Mutational analysis of a nanobody modelled against a cyclic di-GMP-binding protein

The target was a cyclic diguanosine monophosphate-binding protein, or possibly one domain of it. The site comprised a largely helical surface, an adjoining loop and nearby strand residues. All structures were computed, and every binding outcome is a prediction drawn from a modelled interface rather than a measurement.

Target sequence: MSQQPAERRRFTRIAFDARTELGQGQSIWPVKLIDLSLKGLLIERPEPWLGDAQQDFSVEIHLTDEVEIKMDVQLTHQERGQLGFVCRHISLESIERLRRLIEFNLGDPQELERELGALIEV

Starting nanobody (VHH), 115 residues: QVQLVESGGGLVQAGGSLRLSCAASGFTISKYLVAWYRQAPGKEREWVAAIYIEIDSTKYADSVKGRFTISRDNAKNTVYLQMNSLKPEDTAVYYCYVSSSGKYWGQGTQVTVSA

Co-folded model of the target and the binder:
């Protein structure tokens, strides 16, 4: 029953090994980033996990000591020791860095252009 | 206005070297992704190398690894592609590409590698 790829709304995910921190209120968890896309991210669940799923989180992904991507995210699912988040807010500077990072990893900018159009369409 | 000017193409014998330049004007390249693409007659344009300048990271297509080196000179607002050990299959028009608030392409520079 595999469907024709007419449904290409899935955002490109990249594996990226960068120092990543998840925050909520006063709590900060260093976390392992599993993958990253224009729409959100997947991390390994930190242990112990004390996050409140009903409240938003912040994420900082450090590309270098001085360059980071920051976003506000919402937990949308938990499975098999992993936490999935969707982006609720991201600055222009951070989304531009994220776009370039994904583009750099793909080598083909045309696929990302389609995703970017879908992301910013209202 | 954004402008990209490639230079450094030409005719060279197999095993030779060329250095391509992509000089940018109308913006400062230091935060951006700059890439080289190439297109041979009758083929689709293919990615060759990229540099994400803000994070100082480079990446190469498998077909050019170890032979080509991408670099930058931020003071000259220029990105380079050093091409060594050239082969006839490297013959193509080479295009500079910059990813900023939009997609920008240069006009291309011809590289021809003779046997």
């Amino acid at each position: 029953m595999s469907q024709q790829p007419a449904e290409r709304r899935r955002f490109t995910r990249i594996a990226f090994d960068a120092r990543t921190e998840l925050g909520q209120g006063q709590s900060i968890w260093p976390v392992k980033l599993i993958d990253l896309s224009l729409k959100g991210l997947l991390i390994e669940r930190p242990e112990p996990w004390l996050g409140d799923a009903q409240q938003d989180f912040s994420v900082e992904i450090h590309l270098t000591d001085e360059v980071e991507i920051k976003m506000d995210v919402q937990l949308t699912h938990q499975e098999r020791g992993q936490l999935g988040f969707v982006c609720r807010h991201i600055s222009l500077e951070s989304i531009e860095r994220l776009r370039r990072l994904i583009e750099f990893n793909l080598g083909d900018p045309q696929e990302l252009e389609r995703e970017l159009g879908a992301l910013i369409e209202v | 206005q954004v402008q990209l000017v490639e230079s450094g193409g030409g005719l060279v014998q197999a095993g030779g070297s060329l250095r391509l330049s992509c000089a940018a004007s109308g913006f400062t390249i230091s935060k951006y992704l700059v890439a080289w693409y190439r297109q041979a007659p009758g083929k689709e344009r293919e990615w060759v190398a990229a540099i994400y300048i803000e994070i100082d990271s480079t990446k190469y297509a498998d077909s050019v690894k170890g032979r080509f080196t991408i670099s930058r000179d931020n003071a000259k607002n220029t990105v380079y592609l050093q091409m060594n050990s050239l082969k006839p299959e490297d013959t193509a028009v080479y295009y500079c590409y910059v990813s900023s608030s939009g997609k920008y392409w240069g006009q291309g520079t011809q590289v021809t590698v003779s046997a």

Numbering runs sequentially along each chain, without an antibody scheme. Target residues are labelled as such, and all others belong to the nanobody. Each round mutated the best design so far, termed the parent.

In round 1, the predicted effect of Y32→I on binding was neutral. In CDR1, tyrosine had rested against target R100, which isoleucine hardly reached. The K31 backbone gained a hydrogen bond to that arginine, and K103 gained one to the backbone of target P109, possibly compensating. The parent was retained.

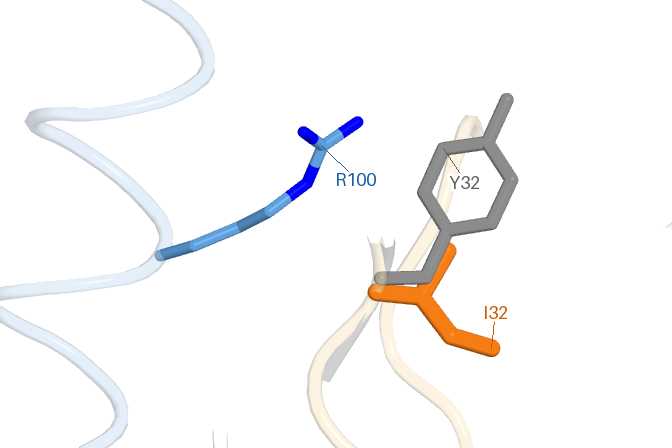
Y32→I beside target R100, with the old side chain gray, the new one orange and target residues blue. Dashes in these pictures mark polar contacts in a single prediction; only those that persist from model to model count as bonds in the text.

In round 2, E54→V underperformed the parent in predicted binding. Valine preserved this CDR2 position's contact with target V67 but could not replace the salt bridge to target R97, the likely source of the loss. Y32 also left target R100, and framework Y37 shifted from target G107 and P109 to target D108. The mutation was discarded.

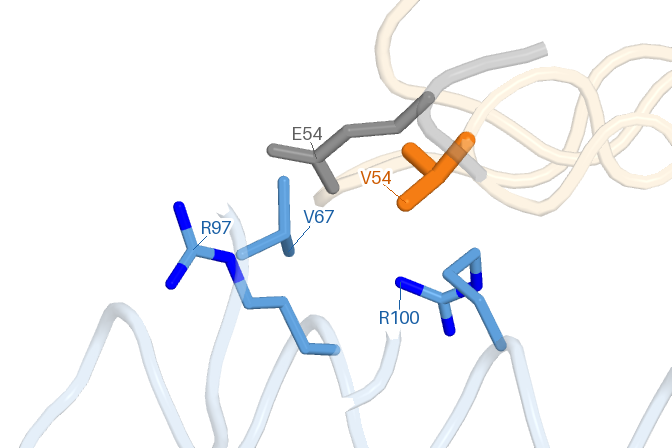
E54→V with target V67, R97 and R100.

In round 3, the model expected binding to hold with S30→D/S57→G. Position 30 in CDR1 made no stable contact as either residue. In CDR2, glycine gave up most of the serine's contact with target F104, suggesting that this contact mattered little. The parent was unchanged.

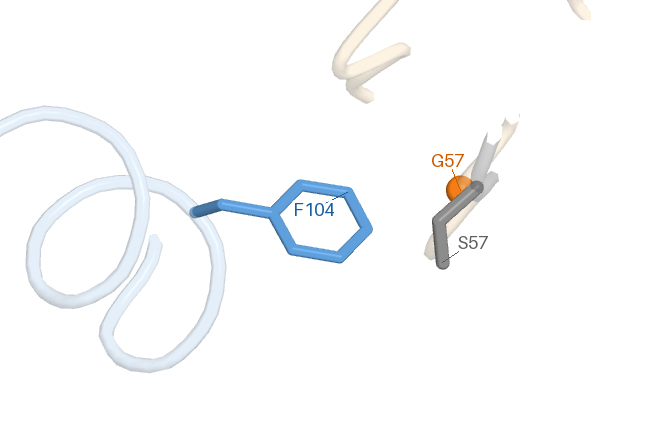
S57→G next to target F104.

In round 4, the A50→D/E54→N variant was predicted to lose much of its affinity. It could not be placed reliably on the target. The CDR2 pair put a charge where alanine had met the ring of target F104 and removed the charge that had paired with target R97. Either could have been harmful, and neither was kept.

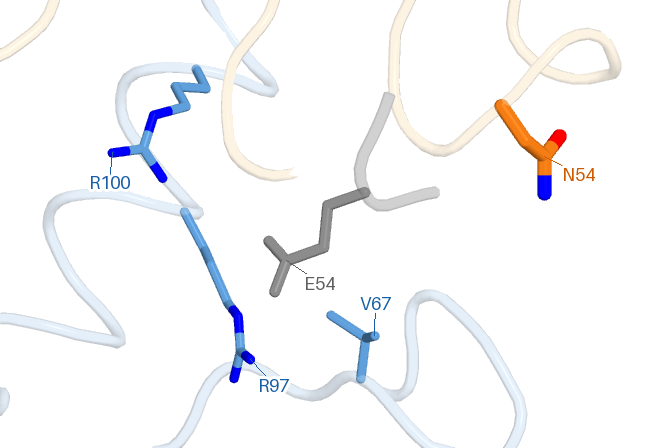
E54→N superimposed on the parent's pose, with target V67, R97 and R100.

In round 5, the computed effect of I55→M/Y97→K was detrimental. In CDR2, methionine still touched target L63 but exchanged target T64 and V67 for F16 and L101. In CDR3, tyrosine had hydrogen-bonded to target E103 and lain against target P109, whereas lysine formed salt bridges with target E103 and E113. The bonds from Y37 to the target G107 backbone and from S99 to target R99 disappeared. The new charge pairs apparently did not offset the losses, and the parent stood.

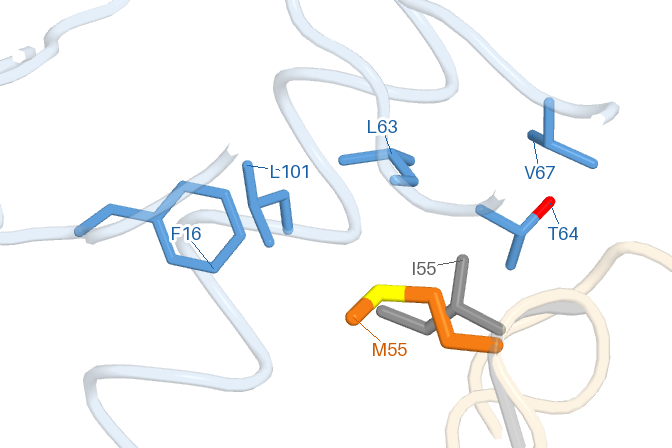
I55→M among target F16, L63, T64, V67 and L101.

In round 6, E54→R/Y97→F ranked far below the parent in predicted binding. No dependable pose emerged. Arginine would have brought a like charge toward target R97, and phenylalanine lacked the hydroxyl for bonding to target E103. Their contributions could not be separated, and both were dropped.

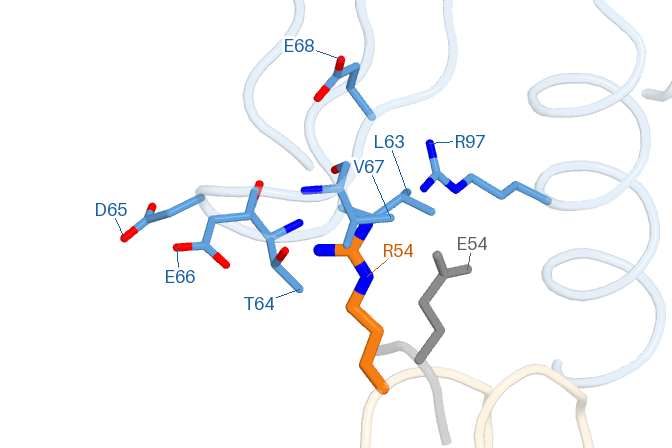
E54→R overlaid on the parent's pose, near target L63 through E68 and R97.

In round 7, the model expected binding to rise with S100→G. This CDR3 position formed a backbone hydrogen bond to target R99 both before and after, so the contacts did not explain the gain. Glycine may have allowed a more comfortable loop conformation. The variant became the parent.

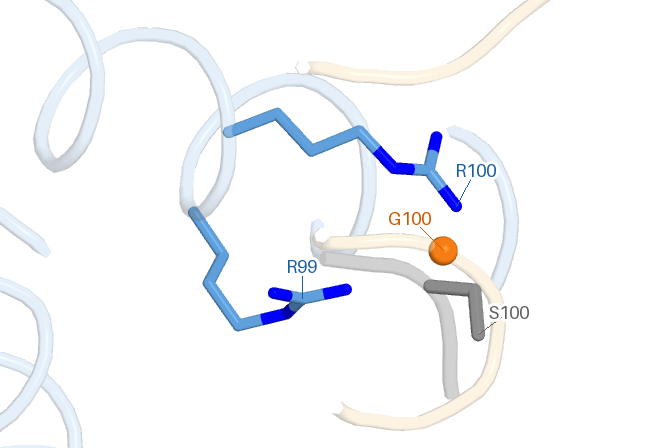
S100→G beside target R99 and R100.

In round 8, the Y32→Q/K103→G variant was predicted to gain affinity. Glutamine replaced the tyrosine's packing with a hydrogen bond to target R100, whose guanidinium group is a good donor for an amide oxygen. The K31 backbone and L33 also engaged that arginine, although K31 came near the like charge of target R97 and G100 lost its bond to target R99. In CDR3, position 103 only grazed target E113 as either residue. Neither mutation could be credited alone, and both were carried forward with S100→G.

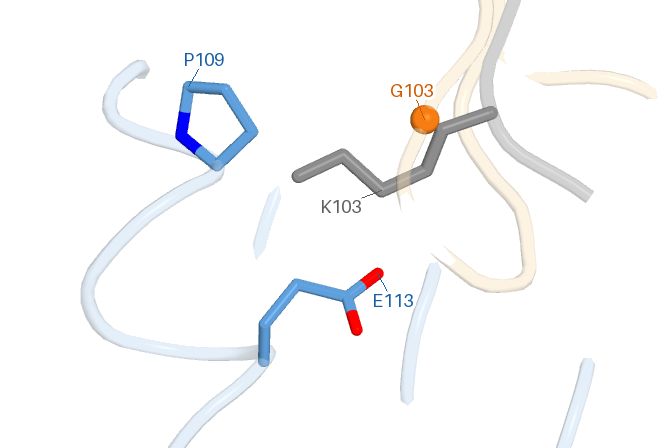
K103→G near target P109 and E113.

In round 9, the predicted effect of Y52→L/S99→F was unfavorable. Leucine in CDR2 maintained contact with target R100, L101 and F104 but lacked the tyrosine's hydrogen bond to the target R97 backbone. Phenylalanine in CDR3 lay against target E103 and P109, replacing the serine's hydrogen bonds to target R99 and E103. Q32 also lost its bond to target R100. Nonpolar contact seemed a poor substitute for these hydroxyls, and the pair was rejected.

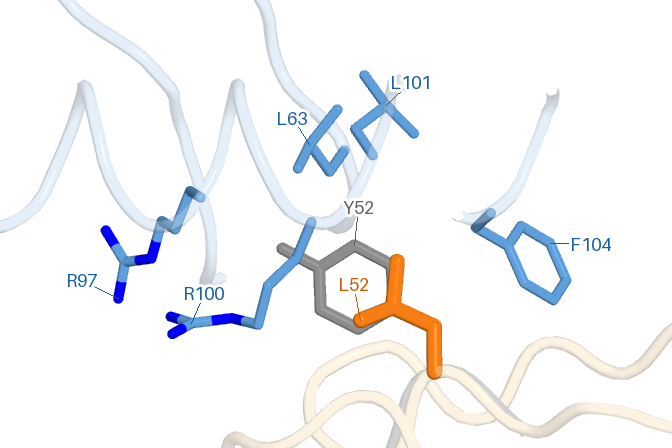
Y52→L with target L63, R97, R100, L101 and F104.

In round 10, K31→Y/K59→Q fell short of the parent in modelled binding. Tyrosine retained the backbone bond to target R100 and removed the like charge near target R97, but forfeited the lysine's salt bridge to target E93. Glutamine in CDR2 stayed against target F104 without reaching the target N105 backbone, and the Q32 bond was again lost. These polar losses plausibly outweighed any relief of repulsion, and both lysines were kept.

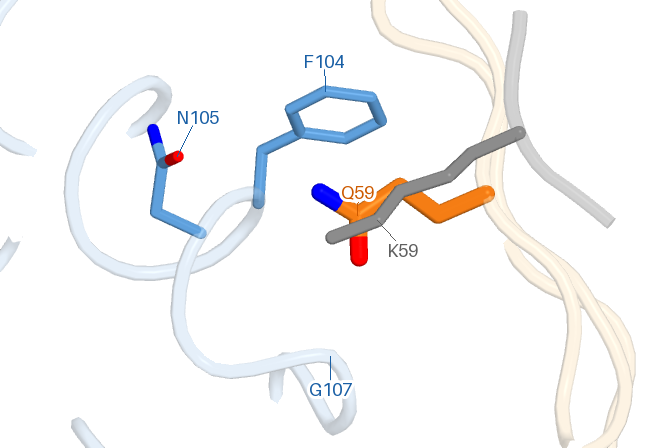
K59→Q beside target F104, N105 and G107.

In round 11, the model expected binding to fall sharply with L33→R/I55→T. The complex had no well-defined pose. Leucine in CDR1 had nestled against target R100, E103 and F104, and isoleucine against target L63, T64 and V67. A bulky cation and a smaller polar residue may each have disrupted this packing. Neither was adopted.

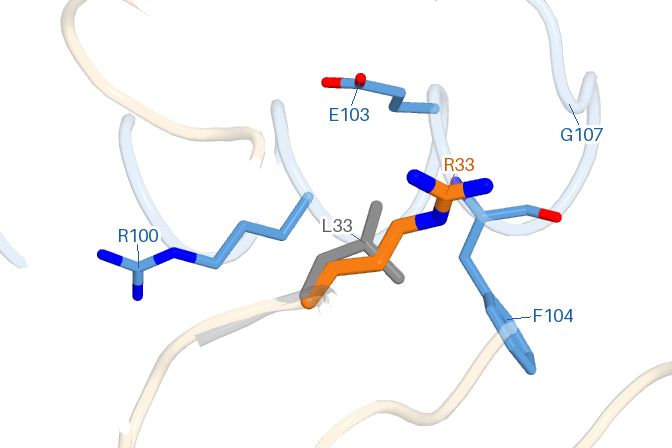
L33→R placed on the parent's pose, with target R100, E103, F104 and G107.

In round 12, the Y52→D variant was predicted to lose affinity. The short carboxylate scarcely reached target R100, L101 and F104, and the bond to the target R97 backbone vanished. E54 gained a salt bridge to target R100, while Q32 lost its bond there. This single mutation indicated that the tyrosine mattered in its own right, and the parent was retained.

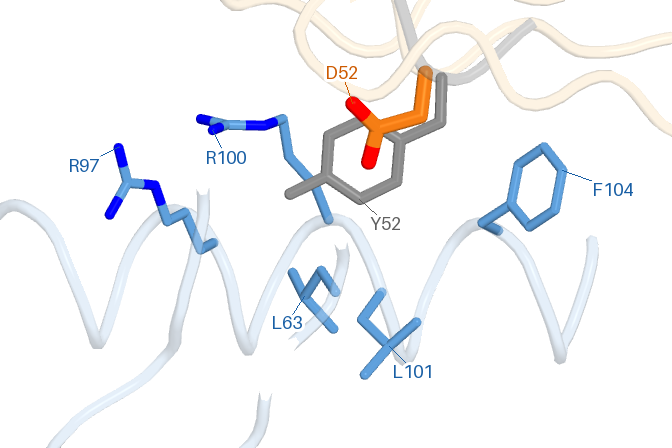
Y52→D among target L63, R97, R100, L101 and F104.

In round 13, the computed effect of Q32→D/Y52→D was strongly detrimental. D52 again made little contact, and E54 again paired with target R100. Despite its opposite charge, D32 hardly touched that arginine, and S99 lost its bond to target R99. Comparison with round 12 suggested that Q32→D added a penalty in this background, perhaps by crowding acidic groups together. The pair was discarded.

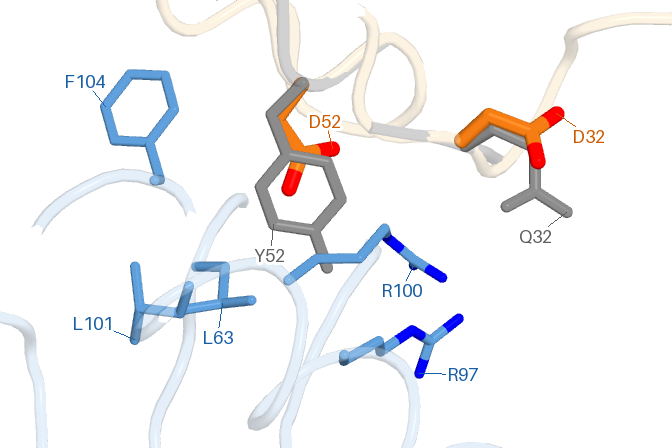
Q32→D/Y52→D with target L63, R97, R100, L101 and F104.

In round 14, I51→M/Y52→H greatly underperformed the parent in predicted binding. Position 51 in CDR2 only brushed target F104 as either residue. Histidine met target R100 and F104 but missed target L101 and the R97 backbone. E54 paired with target R100, while Q32, I55 and S99 lost contacts with target R100, V67 and R99, respectively. The smaller ring may have unsettled the interface, though methionine could have contributed. The parent remained.

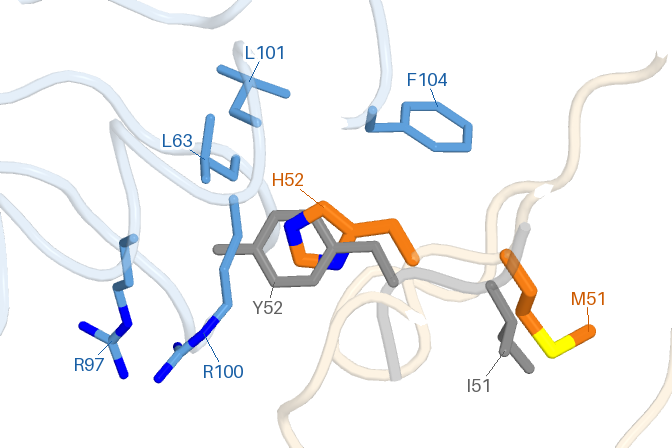
I51→M/Y52→H near target L63, R97, R100, L101 and F104.

In round 15, the model expected binding to hold with A50→N. Asparagine kept the contact with target F104 and added a hydrogen bond to the target G107 backbone. L33 and A35 met target P109, and Y37 bonded to target D108. These additions brought no clear benefit, possibly because burying an amide carries a cost, and alanine was kept.

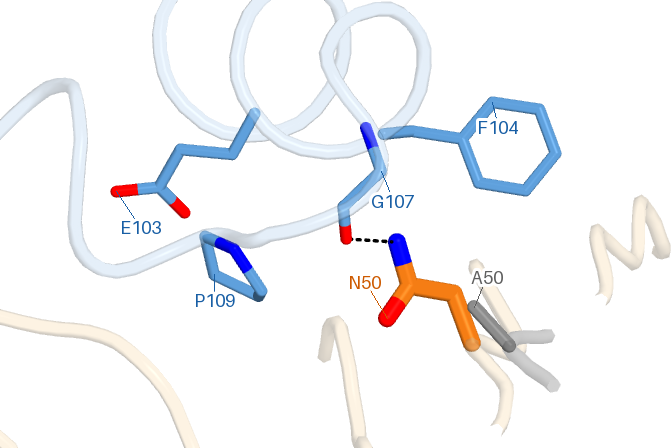
A50→N with target E103, F104, G107 and P109.

In round 16, the A50→P/S57→G variant was predicted to keep the parent's affinity. Proline lay against target F104 as alanine had, glycine again largely withdrew from it, and Y37 gained a bond to target D108. Both positions appeared tolerant of these compact, uncharged residues, and the parent was unchanged.

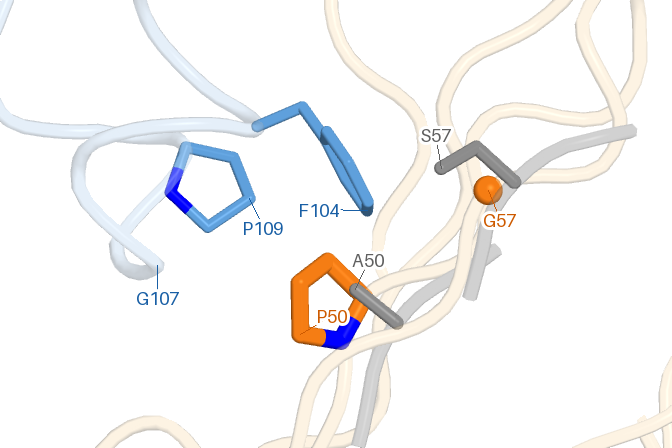
A50→P/S57→G beside target F104, G107 and P109.

The best design overall was the round 8 variant, carrying Y32→Q/S100→G/K103→G. Its interface was modelled with confidence, and its predicted binding was far better than that of the starting nanobody.

Final sequence: QVQLVESGGGLVQAGGSLRLSCAASGFTISKQLVAWYRQAPGKEREWVAAIYIEIDSTKYADSVKGRFTISRDNAKNTVYLQMNSLKPEDTAVYYCYVSGSGGYWGQGTQVTVSA

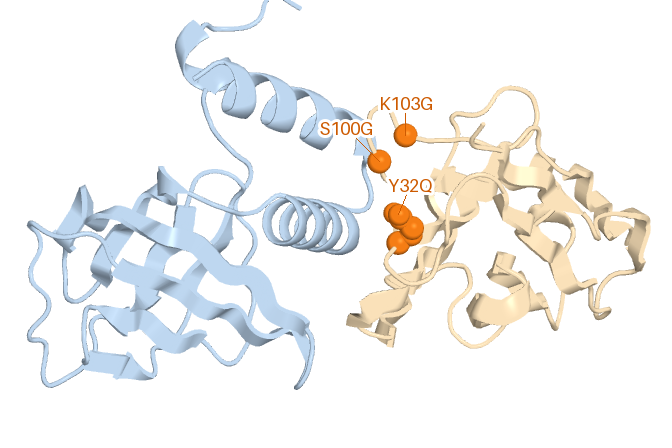
The final complex, with the target pale blue, the nanobody pale orange and side chains differing from the start as orange spheres.

Overall, the predictions favored hydrophobic packing around target L101 and F104, bordered by specific polar contacts. The best-supported features were tyrosine at 52, spanning that patch and bonding to the target R97 backbone, and glutamate at 54, opposite target R97. Glycine was favored at 100, as was glutamine at 32 together with glycine at 103. Combined mutations gave less direct support for hydrophobic L33 and I55, hydroxyl-bearing Y97 and S99 near target E103, and lysines at 31 and 59 facing target E93 and N105. Positions 30, 50 and 57 tolerated change, although aspartate at 50 remained suspect. The predictions argued against shrinking Y52, removing the negative charge at 54, or adding charges where the nanobody relied on close packing.